# Shaping a nanobody against a YCII-related protein

The binder covers a mostly helical patch on a YCII-related domain-containing protein from Novosphingobium sp. AAP83. The surface is largely nonpolar, with some polar side chains and backbone groups available for hydrogen bonds.

Target sequence: MPPDLYVVIAENSAQAPQFLQSLGKAHSEHLAAGAEGVAIVQGGPYLDAEGAIGGGLLIFKSDSEAKVRQFMEQDPYFLAGAVVSLTIYPWRCLRGHPLGHEDMTLASRPQ

Starting nanobody: DVQLQASGGGSVQAGGSLRLSCVASQNISDMPMMGWYRQVPGSQRERVALIVDTIGTYAGSVEGRFTISRDNAKNSIYLQMNNLKPEDSAVYYCRALKGKHYWGQGTQVTVSS

Co-folded model of the target and the binder:
Amino acid sequence: MPPDLYVVIAENSAQAPQFLQSLGKAHSEHLAAGAEGVAIVQGGPYLDAEGAIGGGLLIFKSDSEAKVRQFMEQDPYFLAGAVVSLTIYPWRCLRGHPLGHEDMTLASRPQ
Amino acid sequence: DVQLQASGGGSVQAGGSLRLSCVASQNISDMPMMGWYRQVPGSQRERVALIVDTIGTYAGSVEGRFTISRDNAKNSIYLQMNNLKPEDSAVYYCRALKGKHYWGQGTQVTVSS
């Protein structure tokens, strides 16, 4: 069967810290909008040993690694040079359940 | 929609300087990212410089020679290009992000040896 999920590891460059705050909203909007054949399922930053953001781990619904890569290459962080590498694998979710809904329910969500 | 008007291109000998300007039709203080790309016929557009707030980032081939800046009062960004080389010859396009990406029409830069 063709894969319908892809995991992306986006490793931050040395320049990333200077962009995380100013581009954070644009980055979130880019991910939320998706593209034809690319939709985010789950994502968030991973941290280094000092607790700073080391990069992003993202899971996309898509039938094409190329579409996922093209989408990530238009991400504001990537465009600014905040990403040193994109590693993309087809992925299967065999264990666990989505997280993040609990934060949205507990936080000051708009409605 | 955002309209972007680029200007300042022209012909110059190697080692010379040019300053490109890009004027936006809307307030650039609301735009998280703006910048310059260039394209040689038959190639894809390549990033030259981007500005995020006050921080400029550059392609390796132009670092140390080009400086991007912004003036929110004039709704403009600029690209100061020093020590120009023949390989810098291209059409230069400005780009802005506001919800989506907008492009200017381009301005020709020609550097002769």
């Amino acid at each position: 069967m063709p894969p319908d999920l892809y995991v992306v590891i986006a490793e931050n460059s040395a320049q990333a810290p200077q962009f995380l705050q100013s581009l954070g909203k644009a980055h979130s909007e880019h991910l939320a909008a998706g593209a034809e054949g690319v939709a985010i399922v789950q994502g968030g930053p991973y941290l280094d040993a000092e607790g700073a953001i080391g990069g992003g781990l993202l899971i996309f619904k898509s039938d094409s690694e190329a579409k996922v890569r093209q989408f990530m290459e238009q991400d504001p962080y990537f465009l600014a040079g905040a990403v040193v590498s994109l590693t993309i694998y087809p992925w299967r979710c065999l264990r666990g359940h989505p997280l993040g809904h609990e934060d949205m329910t507990l936080a000051s969500r708009p409605q | 929609d955002v309209q972007l008007q680029a200007s300042g291109g022209g012909s110059v000998q190697a080692g010379g300087s040019l300053r490109l300007s890009c004027v936006a039709s809307q307030n650039i203080s609301d735009m998280p990212m703006m910048g310059w790309y260039r394209q040689v016929p038959g190639s894809q557009r390549e990033r030259v410089a981007l500005i995020v707030d006050t921080i400029g980032t550059y392609a390796g081939s132009v670092e140390g020679r080009f400086t991007i800046s912004r003036d929110n009062a004039k709704n403009s960004i600029y690209l100061q290009m020093n020590n120009l080389k023949p390989e810098d010859s291209a059409v230069y396009y400005c780009r802005a992000l506001k919800g989506k990406h907008y492009w200017g029409q381009g301005t020709q830069v020609t550097v002769s040896s």

Numbering runs sequentially along each chain, without an antibody scheme. All structures and outcomes here come from computation, and none has been measured.

At the start, the binder's CDR1 puts P32 against target A26, and M33 among target L23, P76, L79 and A80. In CDR2, L50 rests on target L79, V52 on F19 and L23, and I55 on Q18 and F19, while T57 touches F19 and hydrogen bonds to the backbone of A80. In CDR3, R95 hydrogen bonds to target Q74 and L97 lies against P76.

Changes always refer to binder residues. Each variant is built from and compared with the best design so far, called the reference.

## 1. V52A, I55F and L97A

Predicted binding is sharply reduced. In the reference, V52 and I55 share target F19, and L97 covers target P76. The alanines remove much of that nonpolar surface, while phenylalanine adds a rigid ring beside F19. Gaps or crowding could be responsible, but the variant has no reliable pose to check. The starting design remains the reference.

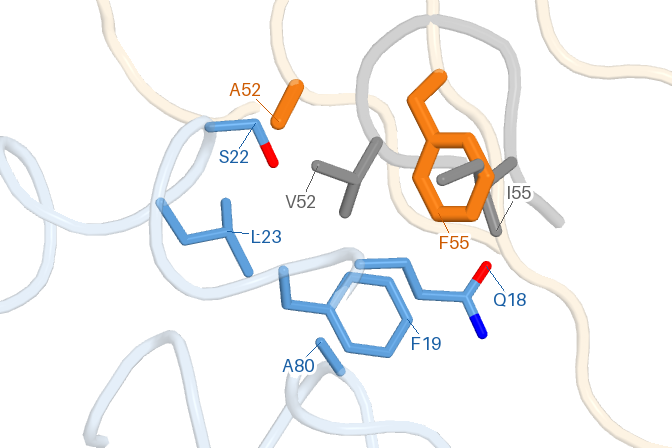
I55F and V52A near target Q18, F19, S22, L23 and A80, with old side chains gray, new ones orange and target residues blue. Only one of the repeated predictions is pictured each time, with dashes for its possible hydrogen bonds; some don't hold up in repeat predictions, and the text doesn't count them.

## 2. T57I and H101F

This pair improves predicted binding. I57 gives up threonine's hydrogen bond to the backbone of target A80 and instead packs against both A80 and F19. In CDR3, H101 only grazed target Q74 and L79, whereas F101 sits against L79.

Both changes bring greasier side chains to nonpolar partners, which plausibly outweighs the lost bond, though their shares cannot be separated. The variant becomes the reference. In it, L97 also reaches target A26, while P32 and R95 make only light contact.

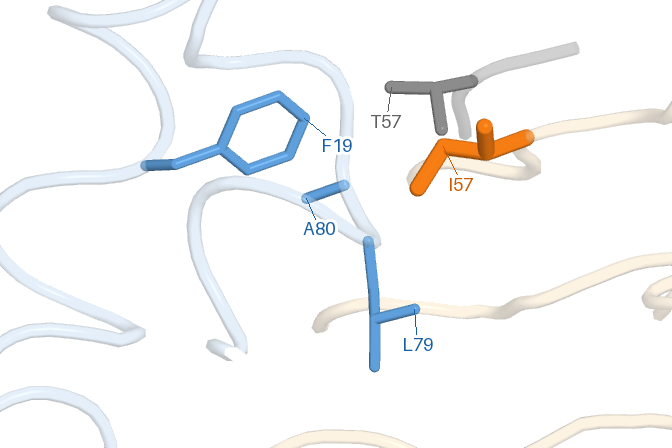
T57I beside target F19, L79 and A80.

## 3. P32V and G99E

The result is a large reduction in predicted binding. V32 packs against target A26, where proline only brushed S22, L23 and A26. E99 finds no stable partner, whereas glycine lay lightly against target E29, and binder M33 loses target A80.

Placing an acid near E29 may be unfavorable, and replacing proline and glycine could reshape both loops. Neither change is kept.

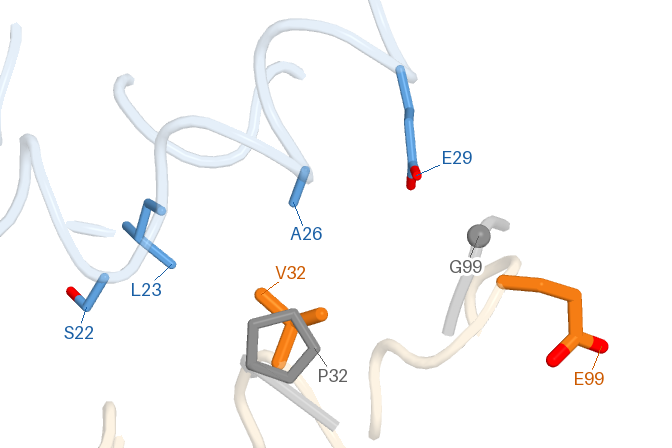
P32V and G99E with target S22, L23, A26 and E29.

## 4. L97E and G99D

Predicted binding is strongly reduced, and no dependable pose emerges. L97 covered target A26 and P76, which offer nothing to compensate a buried carboxylate. D99 adds another negative charge where glycine approached target E29. Poor burial and repulsion are both reasonable suspects. The reference stands.

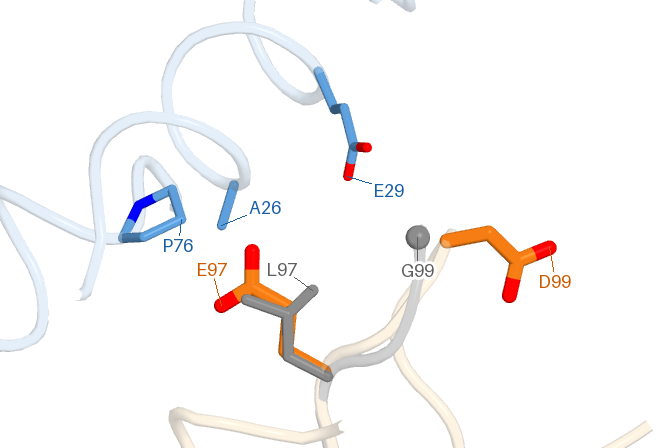
L97E and G99D, overlaid on the earlier pose, near target A26, E29 and P76.

## 5. V52L and G99P

With these changes, predicted binding is greatly reduced. V52 fitted against target F19 and L23, and leucine keeps the chemistry but is longer and branches farther out. Proline restricts the CDR3 backbone where glycine skimmed target E29. Either might spoil the fit, although the pose is too uncertain to tell. Both are dropped.

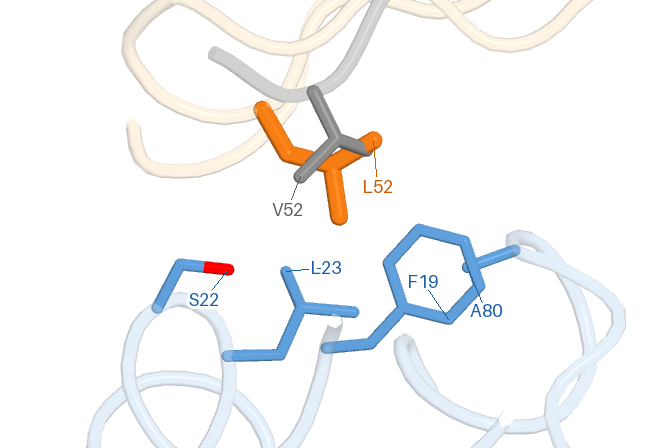
V52L among target F19, S22, L23 and A80.

## 6. R95S and L97V

Shortening these CDR3 side chains reduces predicted binding by a wide margin. R95 only grazed target Q74 and L79, while L97 packed against A26 and P76. Valine may be too short to cover that surface, but no convincing complex is available to confirm it. The reference is retained.

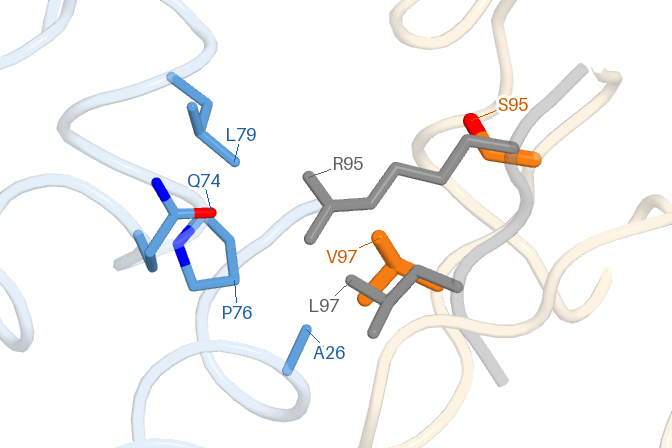
L97V and R95S with target A26, Q74, P76 and L79.

## 7. M33Y and I57L

Predicted binding is heavily reduced, with no trustworthy placement of the binder. Flexible M33 lay among target L23, P76, L79 and A80, a space that may not admit a rigid tyrosine ring. Leucine also moves the branch point of the side chain that met target F19 and A80. Neither change carries forward.

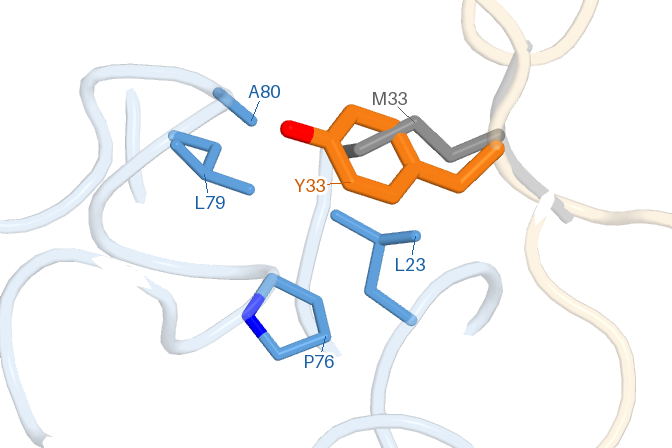
M33Y, superimposed on the earlier pose, among target L23, P76, L79 and A80.

## 8. L50F, V52P and G99A

Here predicted binding is markedly reduced. Phenylalanine enlarges the residue resting on target L79, and proline removes a backbone NH from the position facing F19 and L23. Alanine adds a methyl group near target E29. Crowding or a distorted CDR2 could explain the loss, but the new contacts are unresolved. The reference stays.

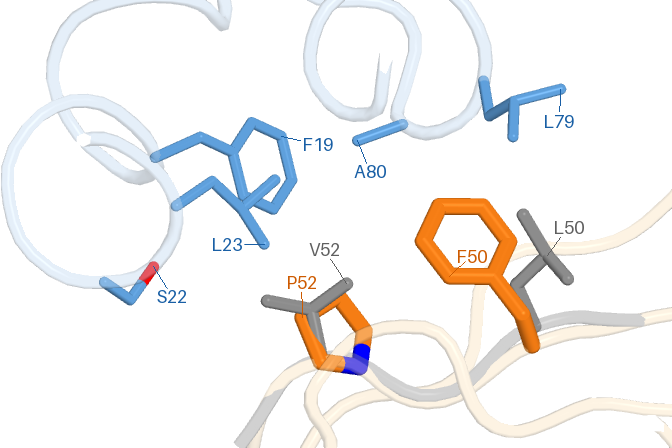
V52P and L50F, placed on the earlier pose, with target F19, S22, L23, L79 and A80.

## 9. P32M and V52R

A steep reduction in predicted binding follows, and the pose is unreliable. Arginine brings a long, charged side chain to the spot where valine met target F19 and L23, a likely mismatch. Methionine also removes proline's constraint on CDR1 near target S22, L23 and A26. Both are discarded.

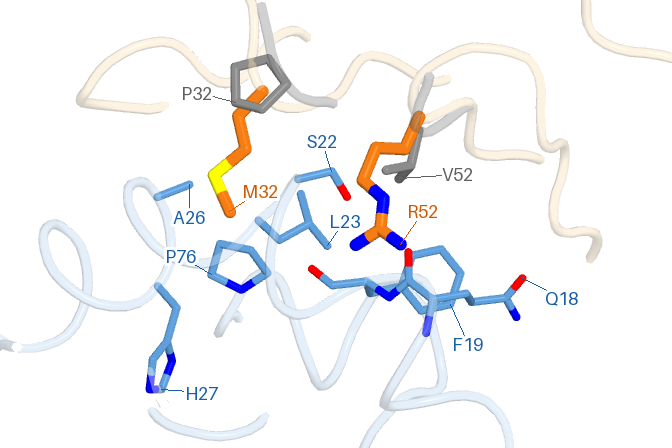
V52R and P32M, overlaid on the earlier pose, near target Q18, F19, S22, L23, A26, H27 and P76.

## 10. V52P, I57K and L97M

Predicted binding is reduced severely. All three original residues made nonpolar contacts: V52 with target F19 and L23, I57 with F19 and A80, and L97 with A26 and P76. Proline may bend CDR2 and lysine brings charge to a greasy patch, while methionine is a milder swap. Without a credible pose, the cause stays open and the reference holds.

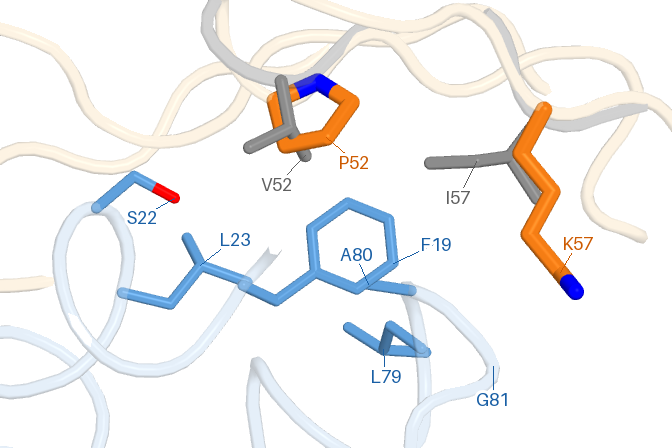
V52P and I57K, set on the earlier pose, with target F19, S22, L23, L79, A80 and G81.

## 11. P32G, L50V and R95I

Predicted binding is essentially unchanged. G32 just brushes target L23, V50 packs against A80 where leucine met L79, and I95 loses arginine's light contact with Q74 and L79.

Elsewhere, binder M33 leaves target L23 and P76. The hydrogen bond to the backbone of target L79 passes from binder R47 to Y37, R47 now lies against target G81, and binder D53 bonds to target S22. These gains and losses appear to cancel, and the reference is kept.

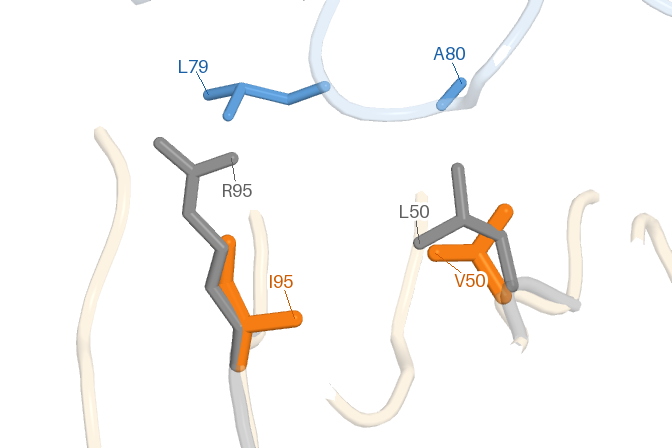
L50V and R95I beside target L79 and A80, with the old binder superimposed on the new pose.

## 12. M31F, T54S and I57T

This combination reduces predicted binding. Positions 31 and 54 have no lasting target contact before or after. Where I57 packed against target F19 and A80, threonine only skims F19, L79 and A80, without recovering its original hydrogen bond. Binder P32 gains contact with target A26, but the weaker packing at 57 probably matters more. The variant is set aside.

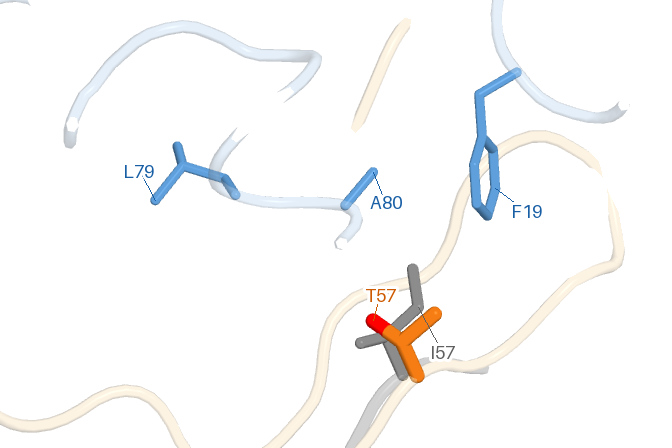
I57T next to target F19, L79 and A80.

## 13. M33N and L50A

Predicted binding is much reduced, and the binder cannot be placed with confidence. Asparagine is short and polar, a poor substitute for methionine among target L23, P76, L79 and A80. Alanine removes most of the other side chain on L79, so together they probably leave this nonpolar area poorly covered. Neither is adopted.

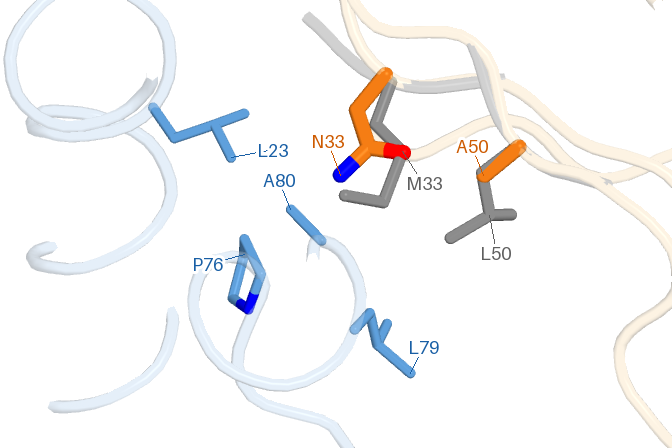
M33N and L50A, laid over the earlier pose, with target L23, P76, L79 and A80.

## 14. M33I and F101Y

The pair reduces predicted binding, and the binder adopts a different pose. I33 meets target A26 and P76, giving up methionine's contacts with L23, L79 and A80. Y101 leaves target L79 to pack against and hydrogen bond with H30. That bond apparently does not repay the lost nonpolar coverage, although either change could drive the shift. The reference remains.

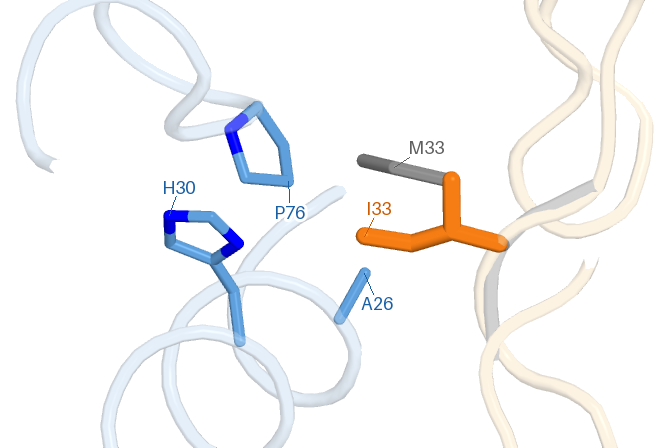
M33I near target A26, H30 and P76, with the old binder overlaid on the new pose.

## 15. L50A and G99M

Predicted binding is reduced. A50 no longer reaches target L79, and M99, despite its length, only grazes E29 as glycine did. Binder M33 also loses target P76. The variant seems to give up useful packing with nothing in return, so it is not carried forward.

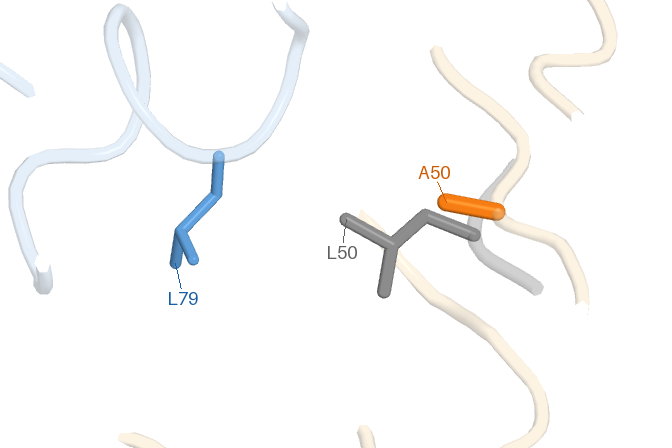
L50A beside target L79.

## 16. M31F, L97F and F101Y

With this set, predicted binding is improved. F97 keeps leucine's contacts with target A26 and P76 and extends to E29 and H30. Y101 stays on target L79, adds packing against Q74 and hydrogen bonds to its backbone. F31, like methionine, makes no stable contact.

Nearby, binder P32 settles against target A26 and R95 bonds to Q74, while M33 loses A80 and I55 loses Q18. The broader ring at 97 and the hydroxyl at 101 are the likely contributors, though neither is tested alone. Y101 took a different partner in variant 14, so its role seems to depend on its neighbors. This variant becomes the reference.

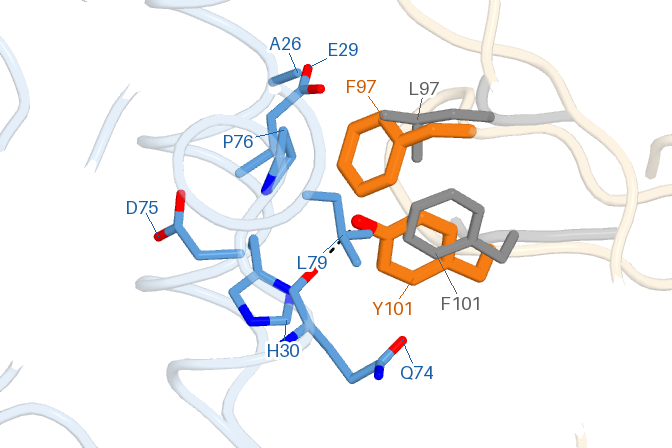
L97F and F101Y with target A26, E29, H30, Q74, D75, P76 and L79.

## 17. I57V, R95S and Y101D

Predicted binding is sharply reduced, with no reliable pose. Valine trims the side chain against target F19 and A80. Serine is probably too short for arginine's bond to target Q74, and aspartate lacks tyrosine's reach and its ring against Q74 and L79. Disturbing both partners of Q74 at once may be especially costly. The reference stays.

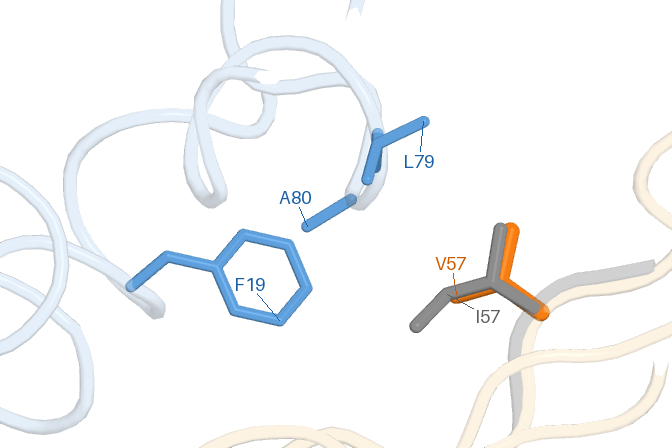
I57V, superimposed on the earlier pose, near target F19, L79 and A80.

## 18. M33I, F97L and G99S

These changes greatly reduce predicted binding. M33 lay against target L23, P76 and L79, and F97 spanned A26, E29, H30 and P76, so both partners of P76 change shape. Serine also makes the backbone less flexible near target E29. The pose is too uncertain to assign a cause, and none of the changes is kept.

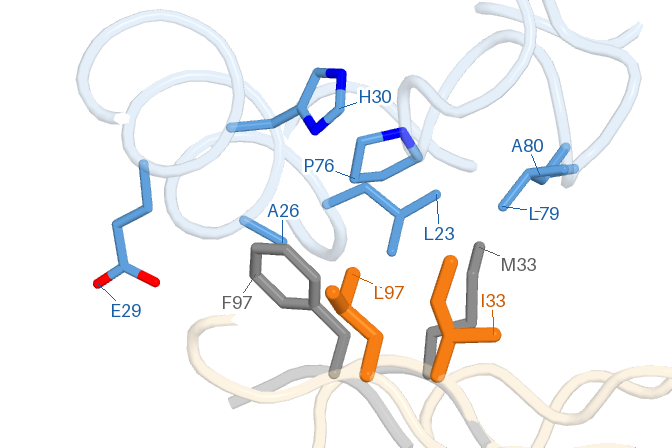
M33I and F97L with target L23, A26, E29, H30, P76, L79 and A80.

## What this target wants from a binder

The best design is variant 16, which differs from the start by M31F, T57I, L97F and H101Y. Its predicted binding is greatly improved over the starting nanobody, and the modelled interface is moderately confident.

Final sequence: DVQLQASGGGSVQAGGSLRLSCVASQNISDFPMMGWYRQVPGSQRERVALIVDTIGIYAGSVEGRFTISRDNAKNSIYLQMNNLKPEDSAVYYCRAFKGKYYWGQGTQVTVSS

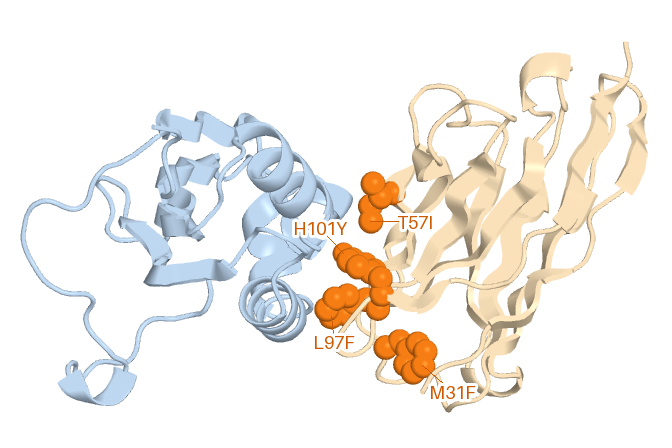
The whole final complex, with the target pale blue, the binder pale orange and side chains that differ from the start as orange spheres.

The predictions favor closely fitted nonpolar side chains over target F19, L23, P76, L79 and A80. On the binder, that means flexible methionine at 33, leucine at 50, compact valine at 52 and isoleucine at 57, with I55 helping to cover F19.

In CDR3 they favor aromatic rings: phenylalanine at 97 across target A26, E29, H30 and P76, and tyrosine at 101 against Q74 and L79. Hydrogen bonds complement this packing, from Y101 and R95 to target Q74 and from framework R47 to the backbone of L79. F31 has no evident interface role.

The predictions argue against charge at 52, 57 or 97, against shrinking 97, and against alanine at 50. Every variant that replaces M33, V52, I57 or G99 has reduced predicted binding, even with similar side chains, whereas one that alters 32, 50 and 95 together comes out about level. Since changes always come in groups, these preferences are inferences from combinations.